# Designing a minibinder against bacteriocin-protection protein

The target is bacteriocin-protection protein: MTKVTRTLYVHRVADWRAWLRKHHKTTREIWLVYYRKETGKPRISYNDAVDEALCFGWIDSTAKKVDADRTAQRFTPRRAGSKTSEMNKARARRLVRERRMTPVGLAAIGTLRAPRLVLPADIRAALERDETAWRHFQRFPVAYRRIRVAFVEGARRRPAEFQRRLRNLVRRSAKNERFGMVRE

The starting binder is: MEEPKTLKDYLEILGASDEEAKKMKKLMEKSKKFNELFRKYRKKYPIPESKEEIREFLEDLMDAWEDSQ

Folding the sequences together gives this model.
């Protein structure tokens, strides 16, 4: 189905940004190459690559192993009307504060306004039943709270997964621990 | 025919170095049960392709592991 097509190897964020600035309007796809660290060949960090792409209205998708030493990650323009995840909204807000976001990137995201976080009633009730969890949760950064609630809610139609995600949110909050593989 | 991505592959794609990532690396190295759970979850869910999908897959895996402890 998806095959690696045109590849690009750049290892500095500035070079990736320069490519995006030049090509983001005319190119429909690029596969960015990452070498394994063990090769000693320099590579751009995945987070930096995704940050810069978002600045120009592009997003990562499929990642494929090219060979033992290389992975290629597909970047494409965001489709019009596509939803922006809470994680990418948080990323975008940071990029605006850092003065790295472009007008094209902003237009592609839609709104960055963060409405007041309103917890679904059952998620709120689960957190409130554990007084310690509720107290800690309310003190976590609002971006974190949005991301974790969205993660739980994303499993709404899968009850076993929903409950597992919710139990872990409560359990980690009670320990005053932020979890997940994102620090936005 | 492409080989399935390993847990190591996913962690490399995420560039993860936080405490959760360190815990997963340790479990991958030390626990047969964790690796069995990983393989079970890989079969159960659609293959994650984006960085965000990979992250959600790994977070579901960790939630399942924590729930089983």
């Amino acid at each position: 189905m998806t095959k690696v097509t045109r590849t690009l190897y750049v290892h500095r964020v500035a070079d990736w940004r320069a490519w995006l600035r030049k090509h983001h309007k005319t190119t429909r796809e690029i596969w960015l190459v990452y070498y394994r660290k063990e090769t000693g060949k320099p590579r751009i960090s995945y987070n930096d690559a995704v940050d810069e792409a978002l600045c120009f209205g592009w997003i990562d998708s499929t990642a494929k192993k090219v060979d033992a030493d290389r992975t290629a990650q597909r970047f494409t323009p965001r489709r019009a009307g596509s939803k922006t995840s809470e994680m990418n909204k948080a990323r975008a807000r940071r990029l605006v504060r850092e003065r790295r976001m472009t007008p094209v990137g902003l237009a592609a995201i839609g709104t960055l306004r963060a409405p007041r976080l309103v917890l679904p009633a059952d998620i709120r009730a689960a957190l409130e039943r554990d007084e310690t969890a509720w107290r800690h949760f309310q003190r976590f950064p609002v971006a974190y709270r949005r991301i974790r609630v969205a993660f739980v809610e994303g499993a709404r139609r899968r009850p076993a997964e929903f409950q597992r995600r919710l139990r872990n949110l409560v359990r980690r909050s009670a320990k005053n621990e932020r979890f997940g593989m994102v620090r936005e | 025919m492409e080989e399935p991505k390993t847990l190591k592959d996913y962690l490399e794609i995420l560039g993860a170095s936080d405490e959760e990532a360190k815990k997963m690396k340790k479990l991958m190295e030390k626990s047969k049960k964790f690796n069995e759970l990983f393989r079970k979850y890989r079969k159960k869910y659609p293959i994650p392709e984006s960085k965000e999908e990979i992250r959600e897959f790994l977070e579901d895996l960790m939630d399942a592991w924590e729930d089983s402890q």

Every structure and effect on binding here is a prediction model's informed guess, not a measurement.

## The binder's ends and loops

The first design combines E2M, K44L and D67L, and is predicted to bind far more loosely than the starting binder, which remains the incumbent (the best design so far). Binder E2 originally forms a salt bridge with target K64, and D67 pairs with target R167 and R171. The variant cannot be placed reliably. Losing those acids may outweigh any relief from removing K44 near target R164, though the replacements cannot be judged separately.

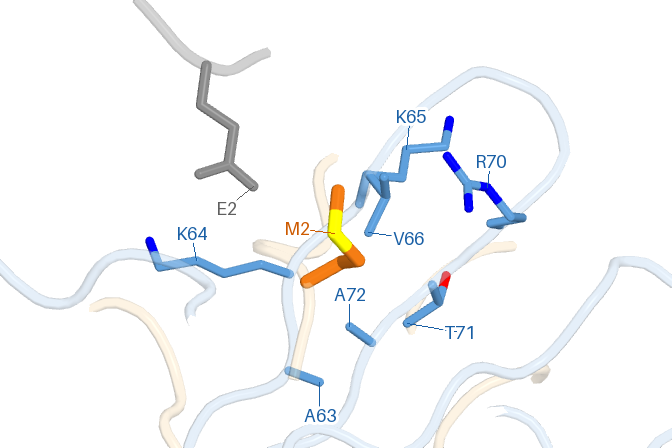
E2M laid onto the earlier pose, with the old side chain gray, the new one orange, and target residues including K64, K65 and V66 blue. Only one of the repeated predictions is pictured each time, with dashes for its possible hydrogen bonds; only those that persist from model to model count as bonds in the text.

With D18N in place, the binder is predicted to outperform the incumbent, and the replacement is kept. Loop residue D18 only grazes the target's C-terminal tail. N18 hydrogen-bonds to the backbone of target G180, pairs backbone to backbone with V182, and rests against V182 and E184. Binder A16 and S17 also engage target V182. An amide can donate a hydrogen bond to a backbone carbonyl where a carboxylate cannot, which plausibly explains the gain.

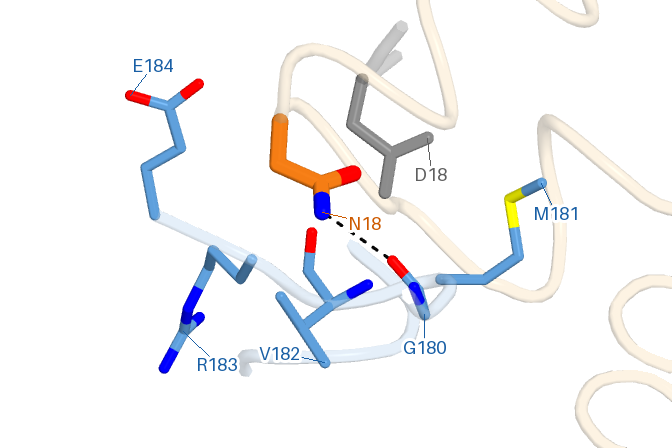
D18N beside target residues G180 through E184.

Once E49F is introduced, binding is expected to decrease relative to the incumbent. Binder E49 lies against target T62, whereas F49 makes a backbone hydrogen bond to it. The binder's N-terminus gains contacts, but A16 and S17 lose theirs with target V182, so the cost may arise away from the replacement itself.

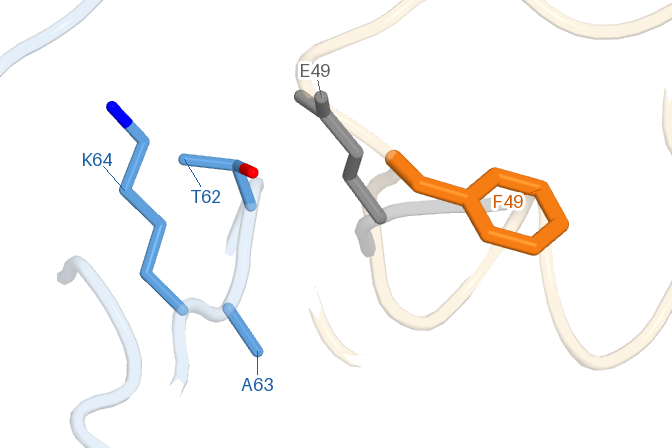
E49F next to target T62, A63 and K64.

P4Q produces about the same predicted binding as the incumbent and is not carried forward. Neither proline nor glutamine at this binder loop position stays in touch with the target, which fits the neutral result.

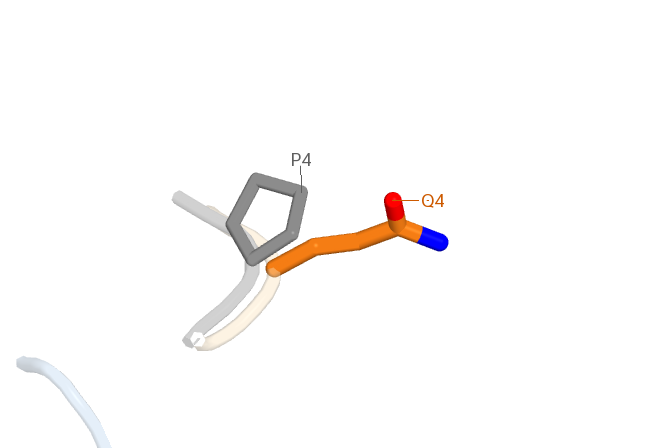
P4Q, with no target residue close enough to be drawn.

## The binder's acidic residues and their neighbours

With D60V in place, the binder is predicted to underperform the incumbent by a wide margin. Binder D60, on helix 4, forms a salt bridge with target R165, and the variant has no dependable pose. Valine cannot pair with arginine, so the lost charge is a likely cause.

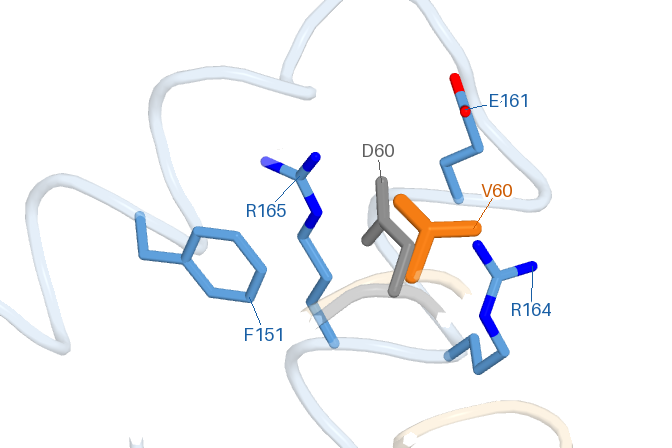
D60V laid onto the earlier pose, near target F151, E161, R164 and R165.

When E20R, R55M and E66A come together, binding is expected to fall far below the incumbent's. Binder E20 pairs with target R172, R55 leans on target M87 and hydrogen-bonds to the M181 backbone, and E66 sits at the fringe of the interface. No convincing complex emerges for the variant. Placing an arginine opposite target R172 looks unfavorable, but that replacement is never tested alone.

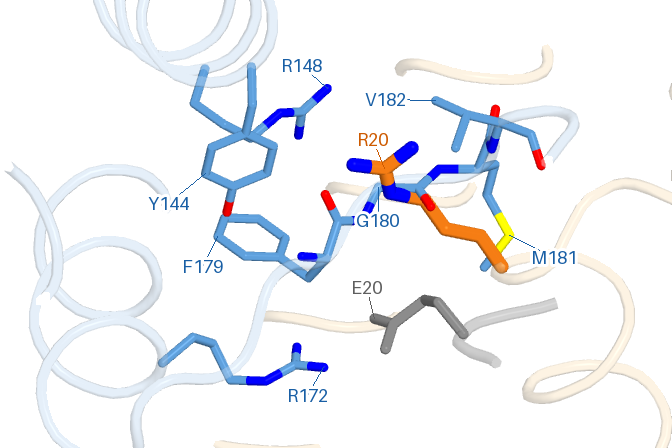
E20R laid onto the earlier pose, with target residues including R172, G180 and M181.

I13M, compared with the incumbent, produces much looser predicted binding. Binder I13, on helix 1, sits against target Y46. M13 touches target A63 instead, and neighbouring binder E12 loses its salt bridge with target R43. Both side chains are hydrophobic, so shape probably matters here: flexible methionine may seat the helix less well than a stiffer side chain does.

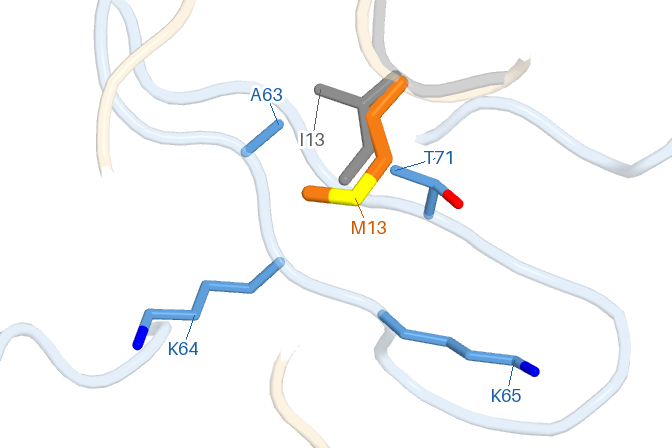
I13M near target A63, K64, K65 and T71, with the old binder laid onto the new pose.

With D60N in place, the binder is modelled to fall far short of the incumbent. The salt bridge to target R165 is no longer possible, and the binder's placement becomes uncertain. This design is more telling than D60V, because asparagine keeps aspartate's approximate size and polar character. The negative charge itself appears to be what counts.

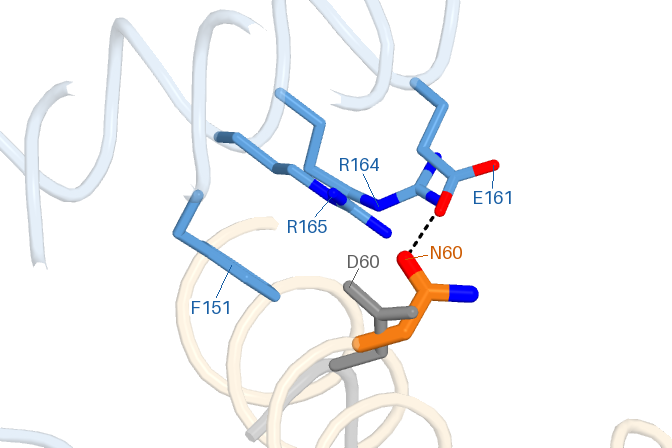
D60N with target F151, E161, R164 and R165.

Once E12Y, N18V and E49F are combined, binding is expected to drop sharply relative to the incumbent. The replacements remove the binder side chains that pair with target R43, hydrogen-bond to G180 and lie against T62. There is no trustworthy pose from which to read new contacts. E49F is already unfavorable alone, and the other losses plausibly add to it.

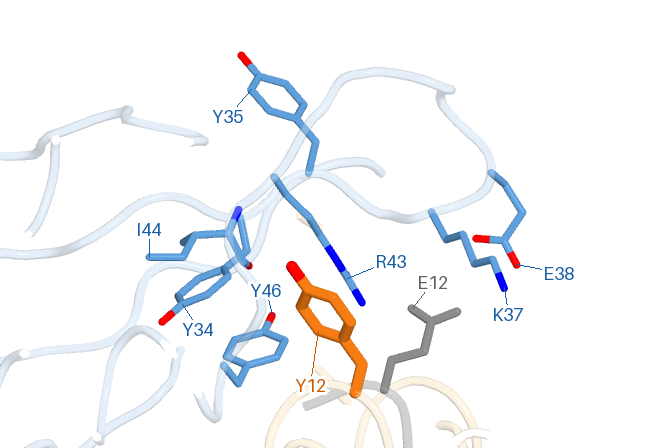
E12Y laid onto the earlier pose, among target residues including K37, E38, R43 and Y46.

E49Y by itself produces far looser predicted binding than the incumbent. Binder E49 normally rests on target T62, but with tyrosine there, no clear binding arrangement appears. Taken with E49F, this suggests that a large aromatic ring is a poor substitute for glutamate beside this target strand. The contacts do not explain why tyrosine fares worse than phenylalanine.

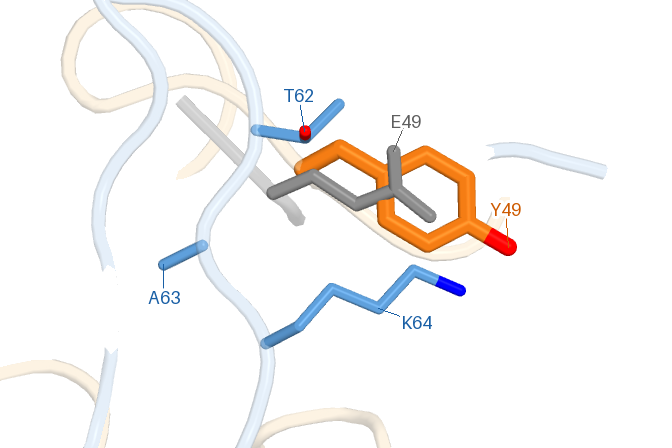
E49Y next to target T62, A63 and K64.

## Around helix 1 and the target's strands

With P4L and K51G in place, the binder is predicted to outperform the incumbent, and both replacements join D18N. Where P4 has no lasting contact, L4 nestles against target A63, K64, K65 and T71, while binder E2 pairs backbones with target K65. On helix 4, binder K51's contacts with target Y46, N47 and V50 give way to a backbone hydrogen bond from G51 to target D60. Leucine may anchor the N-terminus by covering the nonpolar parts of those strand residues, but neither replacement can take sole credit.

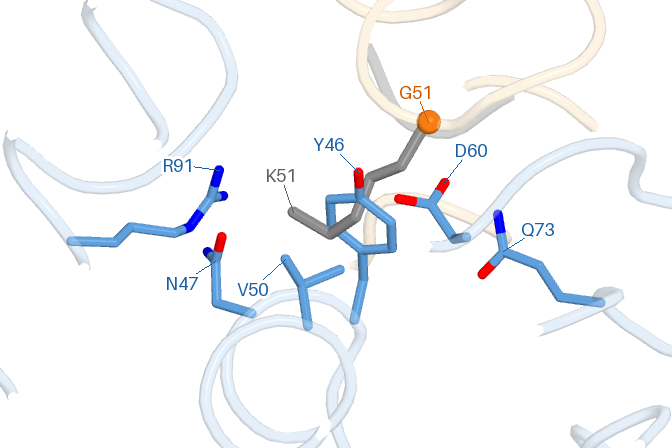
K51G among target residues including Y46, N47, V50 and D60.

Once I13D, S50Y and A64Q are added, binding is expected to decrease greatly relative to the new incumbent. Binder I13 now lies against target Y34, and D13 trades that for a salt bridge with target R43. Binder position 50 moves from target S61 to I59 and R79, while position 64 stays against target R164. Binder M1 and E2 lose contacts with the target. The new polar interactions may not repay the lost packing, though the cause is not isolated.

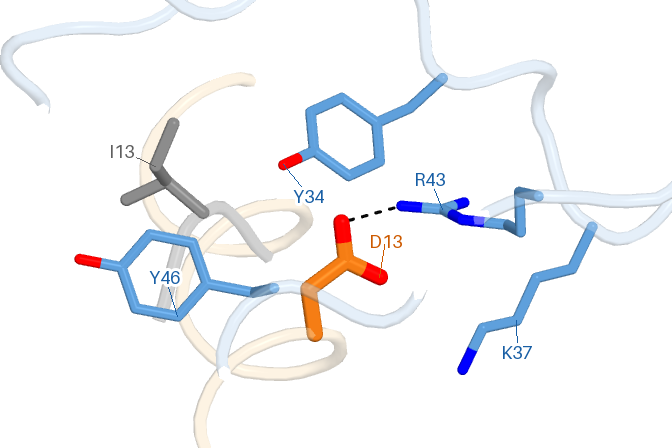
I13D near target Y34, K37, R43 and Y46, with the old binder laid onto the new pose.

L14W with A16L produces looser predicted binding than the incumbent. Binder W14 keeps leucine's contact with target Y46 and also reaches M181, while L16 finds no steady partner where A16 brushes target M181. Elsewhere, some contacts form, but binder E12 loses its salt bridge with target R36 and E52 its hydrogen bond to target S85. The extra bulk may disturb the surrounding fit.

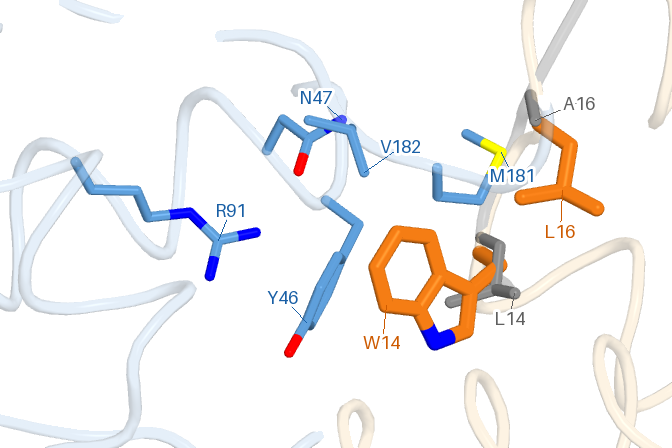
L14W and A16L with target residues including Y46, M181 and V182.

With A16E in place, the binder is predicted to roughly match the incumbent, so alanine stays. Instead of skimming target M181, E16 lies against target R43. Binder D9 and Y10 gain contacts while M1 and E2 lose some, and these changes may simply cancel.

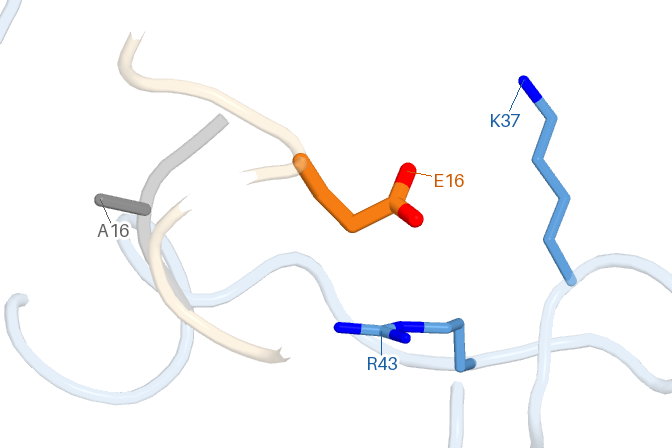
A16E near target K37 and R43, with the old binder laid onto the new pose.

Once I13F is introduced, binding is expected to increase, and this design becomes the incumbent. Binder F13 keeps isoleucine's contact with target Y34 and its backbone hydrogen bond to R43, and extends to target Y46, A63, T71 and Q73. Binder E20, E59 and M62 also settle against target F179, although some hydrogen bonds elsewhere are lost. A flat, rigid ring seems to fill this tyrosine-lined patch better than methionine or aspartate, with the caveat that I13M is tested on an earlier incumbent.

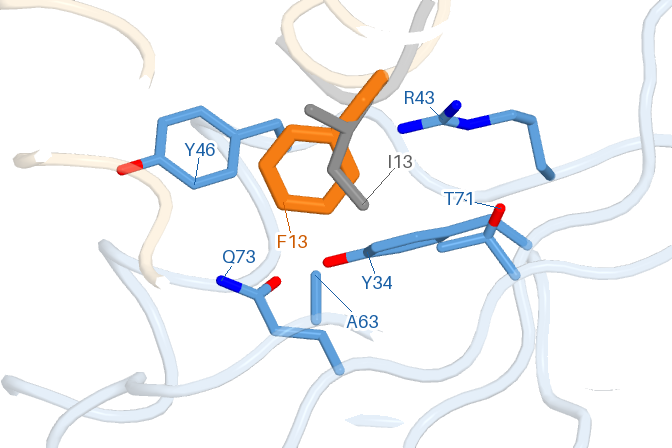
I13F among target Y34, R43, Y46, A63, T71 and Q73.

## The target-facing side of helix 4

E52D, D63T and A64L together produce far looser predicted binding than the incumbent. Locally, little looks amiss. Binder E52 and A64 hardly reach the target, whereas D52 hydrogen-bonds to target S85 and N88, and L64 meets R164. Binder T63 keeps aspartate's contacts with target R164 and N168 and hydrogen-bonds to the latter, but loses F179. However, the whole binder shifts and gives up N-terminal contacts, which may outweigh the local gains.

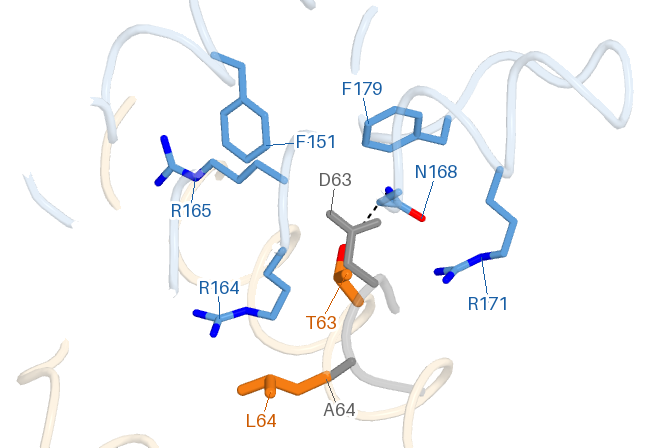
D63T and A64L with target residues including R164, N168 and F179.

With A16I, D63I and D67E in place, the binder is predicted to outperform the incumbent, and all three are kept. Binder I16 rests on target M181 and V182, which alanine only grazes. I63 retains aspartate's contacts with target R164, N168 and F179 and adds F151 and R165. E67 preserves the salt bridges with target R167 and R171. Despite the nearby positive charges, position 63 may suit a hydrophobic residue because it faces aromatic rings and the nonpolar stems of arginines. The individual contributions remain unresolved.

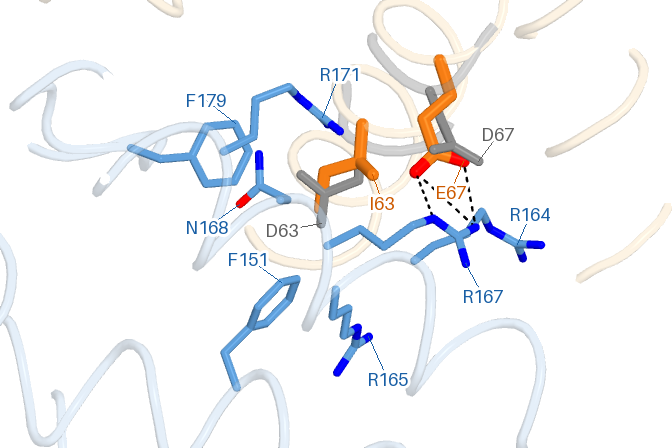
D63I and D67E with target residues including F151, R164, R165, R167, R171 and F179.

Once E49H, E59W and M62F are combined, binding is expected to decrease relative to the incumbent. Binder H49 stays against target T62 but lacks glutamate's hydrogen bond to it, and F62 touches target F179 just as methionine does. W59 still meets target F151, F179 and G180, but lacks E59's salt bridge with R148 and hydrogen bond to the M181 backbone. Binder N18 also loses its hydrogen bonds to the target's tail. The added rings apparently cannot compensate for those polar interactions.

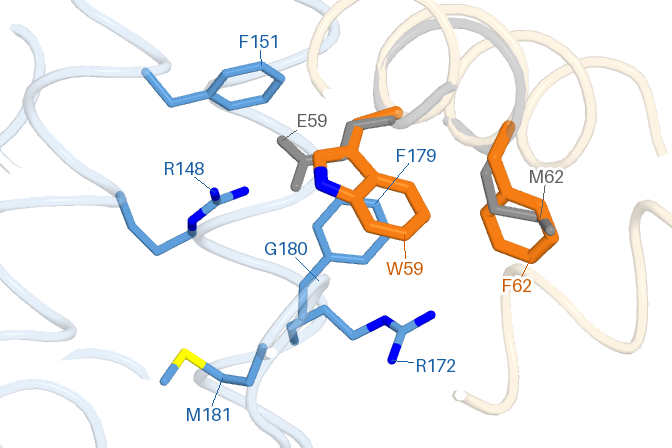
E59W and M62F with target residues including R148, F151, F179 and M181.

## The whole interface

The best design overall carries P4L, I13F, A16I, D18N, K51G, D63I and D67E, and is predicted to bind far better than the start: MEELKTLKDYLEFLGISNEEAKKMKKLMEKSKKFNELFRKYRKKYPIPESGEEIREFLEDLMIAWEESQ

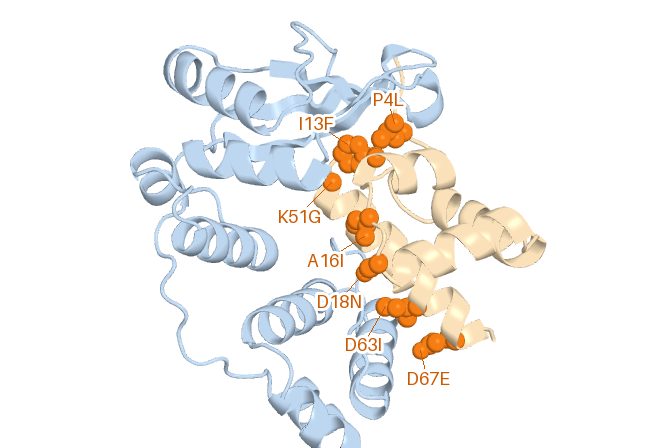
The final complex, with the target pale blue, the binder pale orange, and side chains that differ from the start as orange spheres.

The predictions favor a binder whose helix 4 meets the target's arginines with acids: E59 for target R148, D60 for R165, and E67 for R167 and R171. The case for binder D60 is strongest, since it rests on single replacements. Among those acids, the favored design places isoleucine at position 63, against target F151 and F179.

Near the target's strands, the predictions favor phenylalanine at binder position 13, and along its tail, a hydrogen-bond-donating asparagine at position 18. Aliphatic side chains at binder positions 4 and 16 and glycine at 51 also belong to the favored design, although, like I63 and E67, they are supported only in combination.

The predictions argue against neutralizing binder D60, putting an aromatic ring at 49 or using methionine at 13. On weaker evidence from combined replacements, they also discourage aspartate at 13 and removing the acids at 20, 59 or 67. They favor a side chain that fits its own patch while leaving the rest of the binder well seated.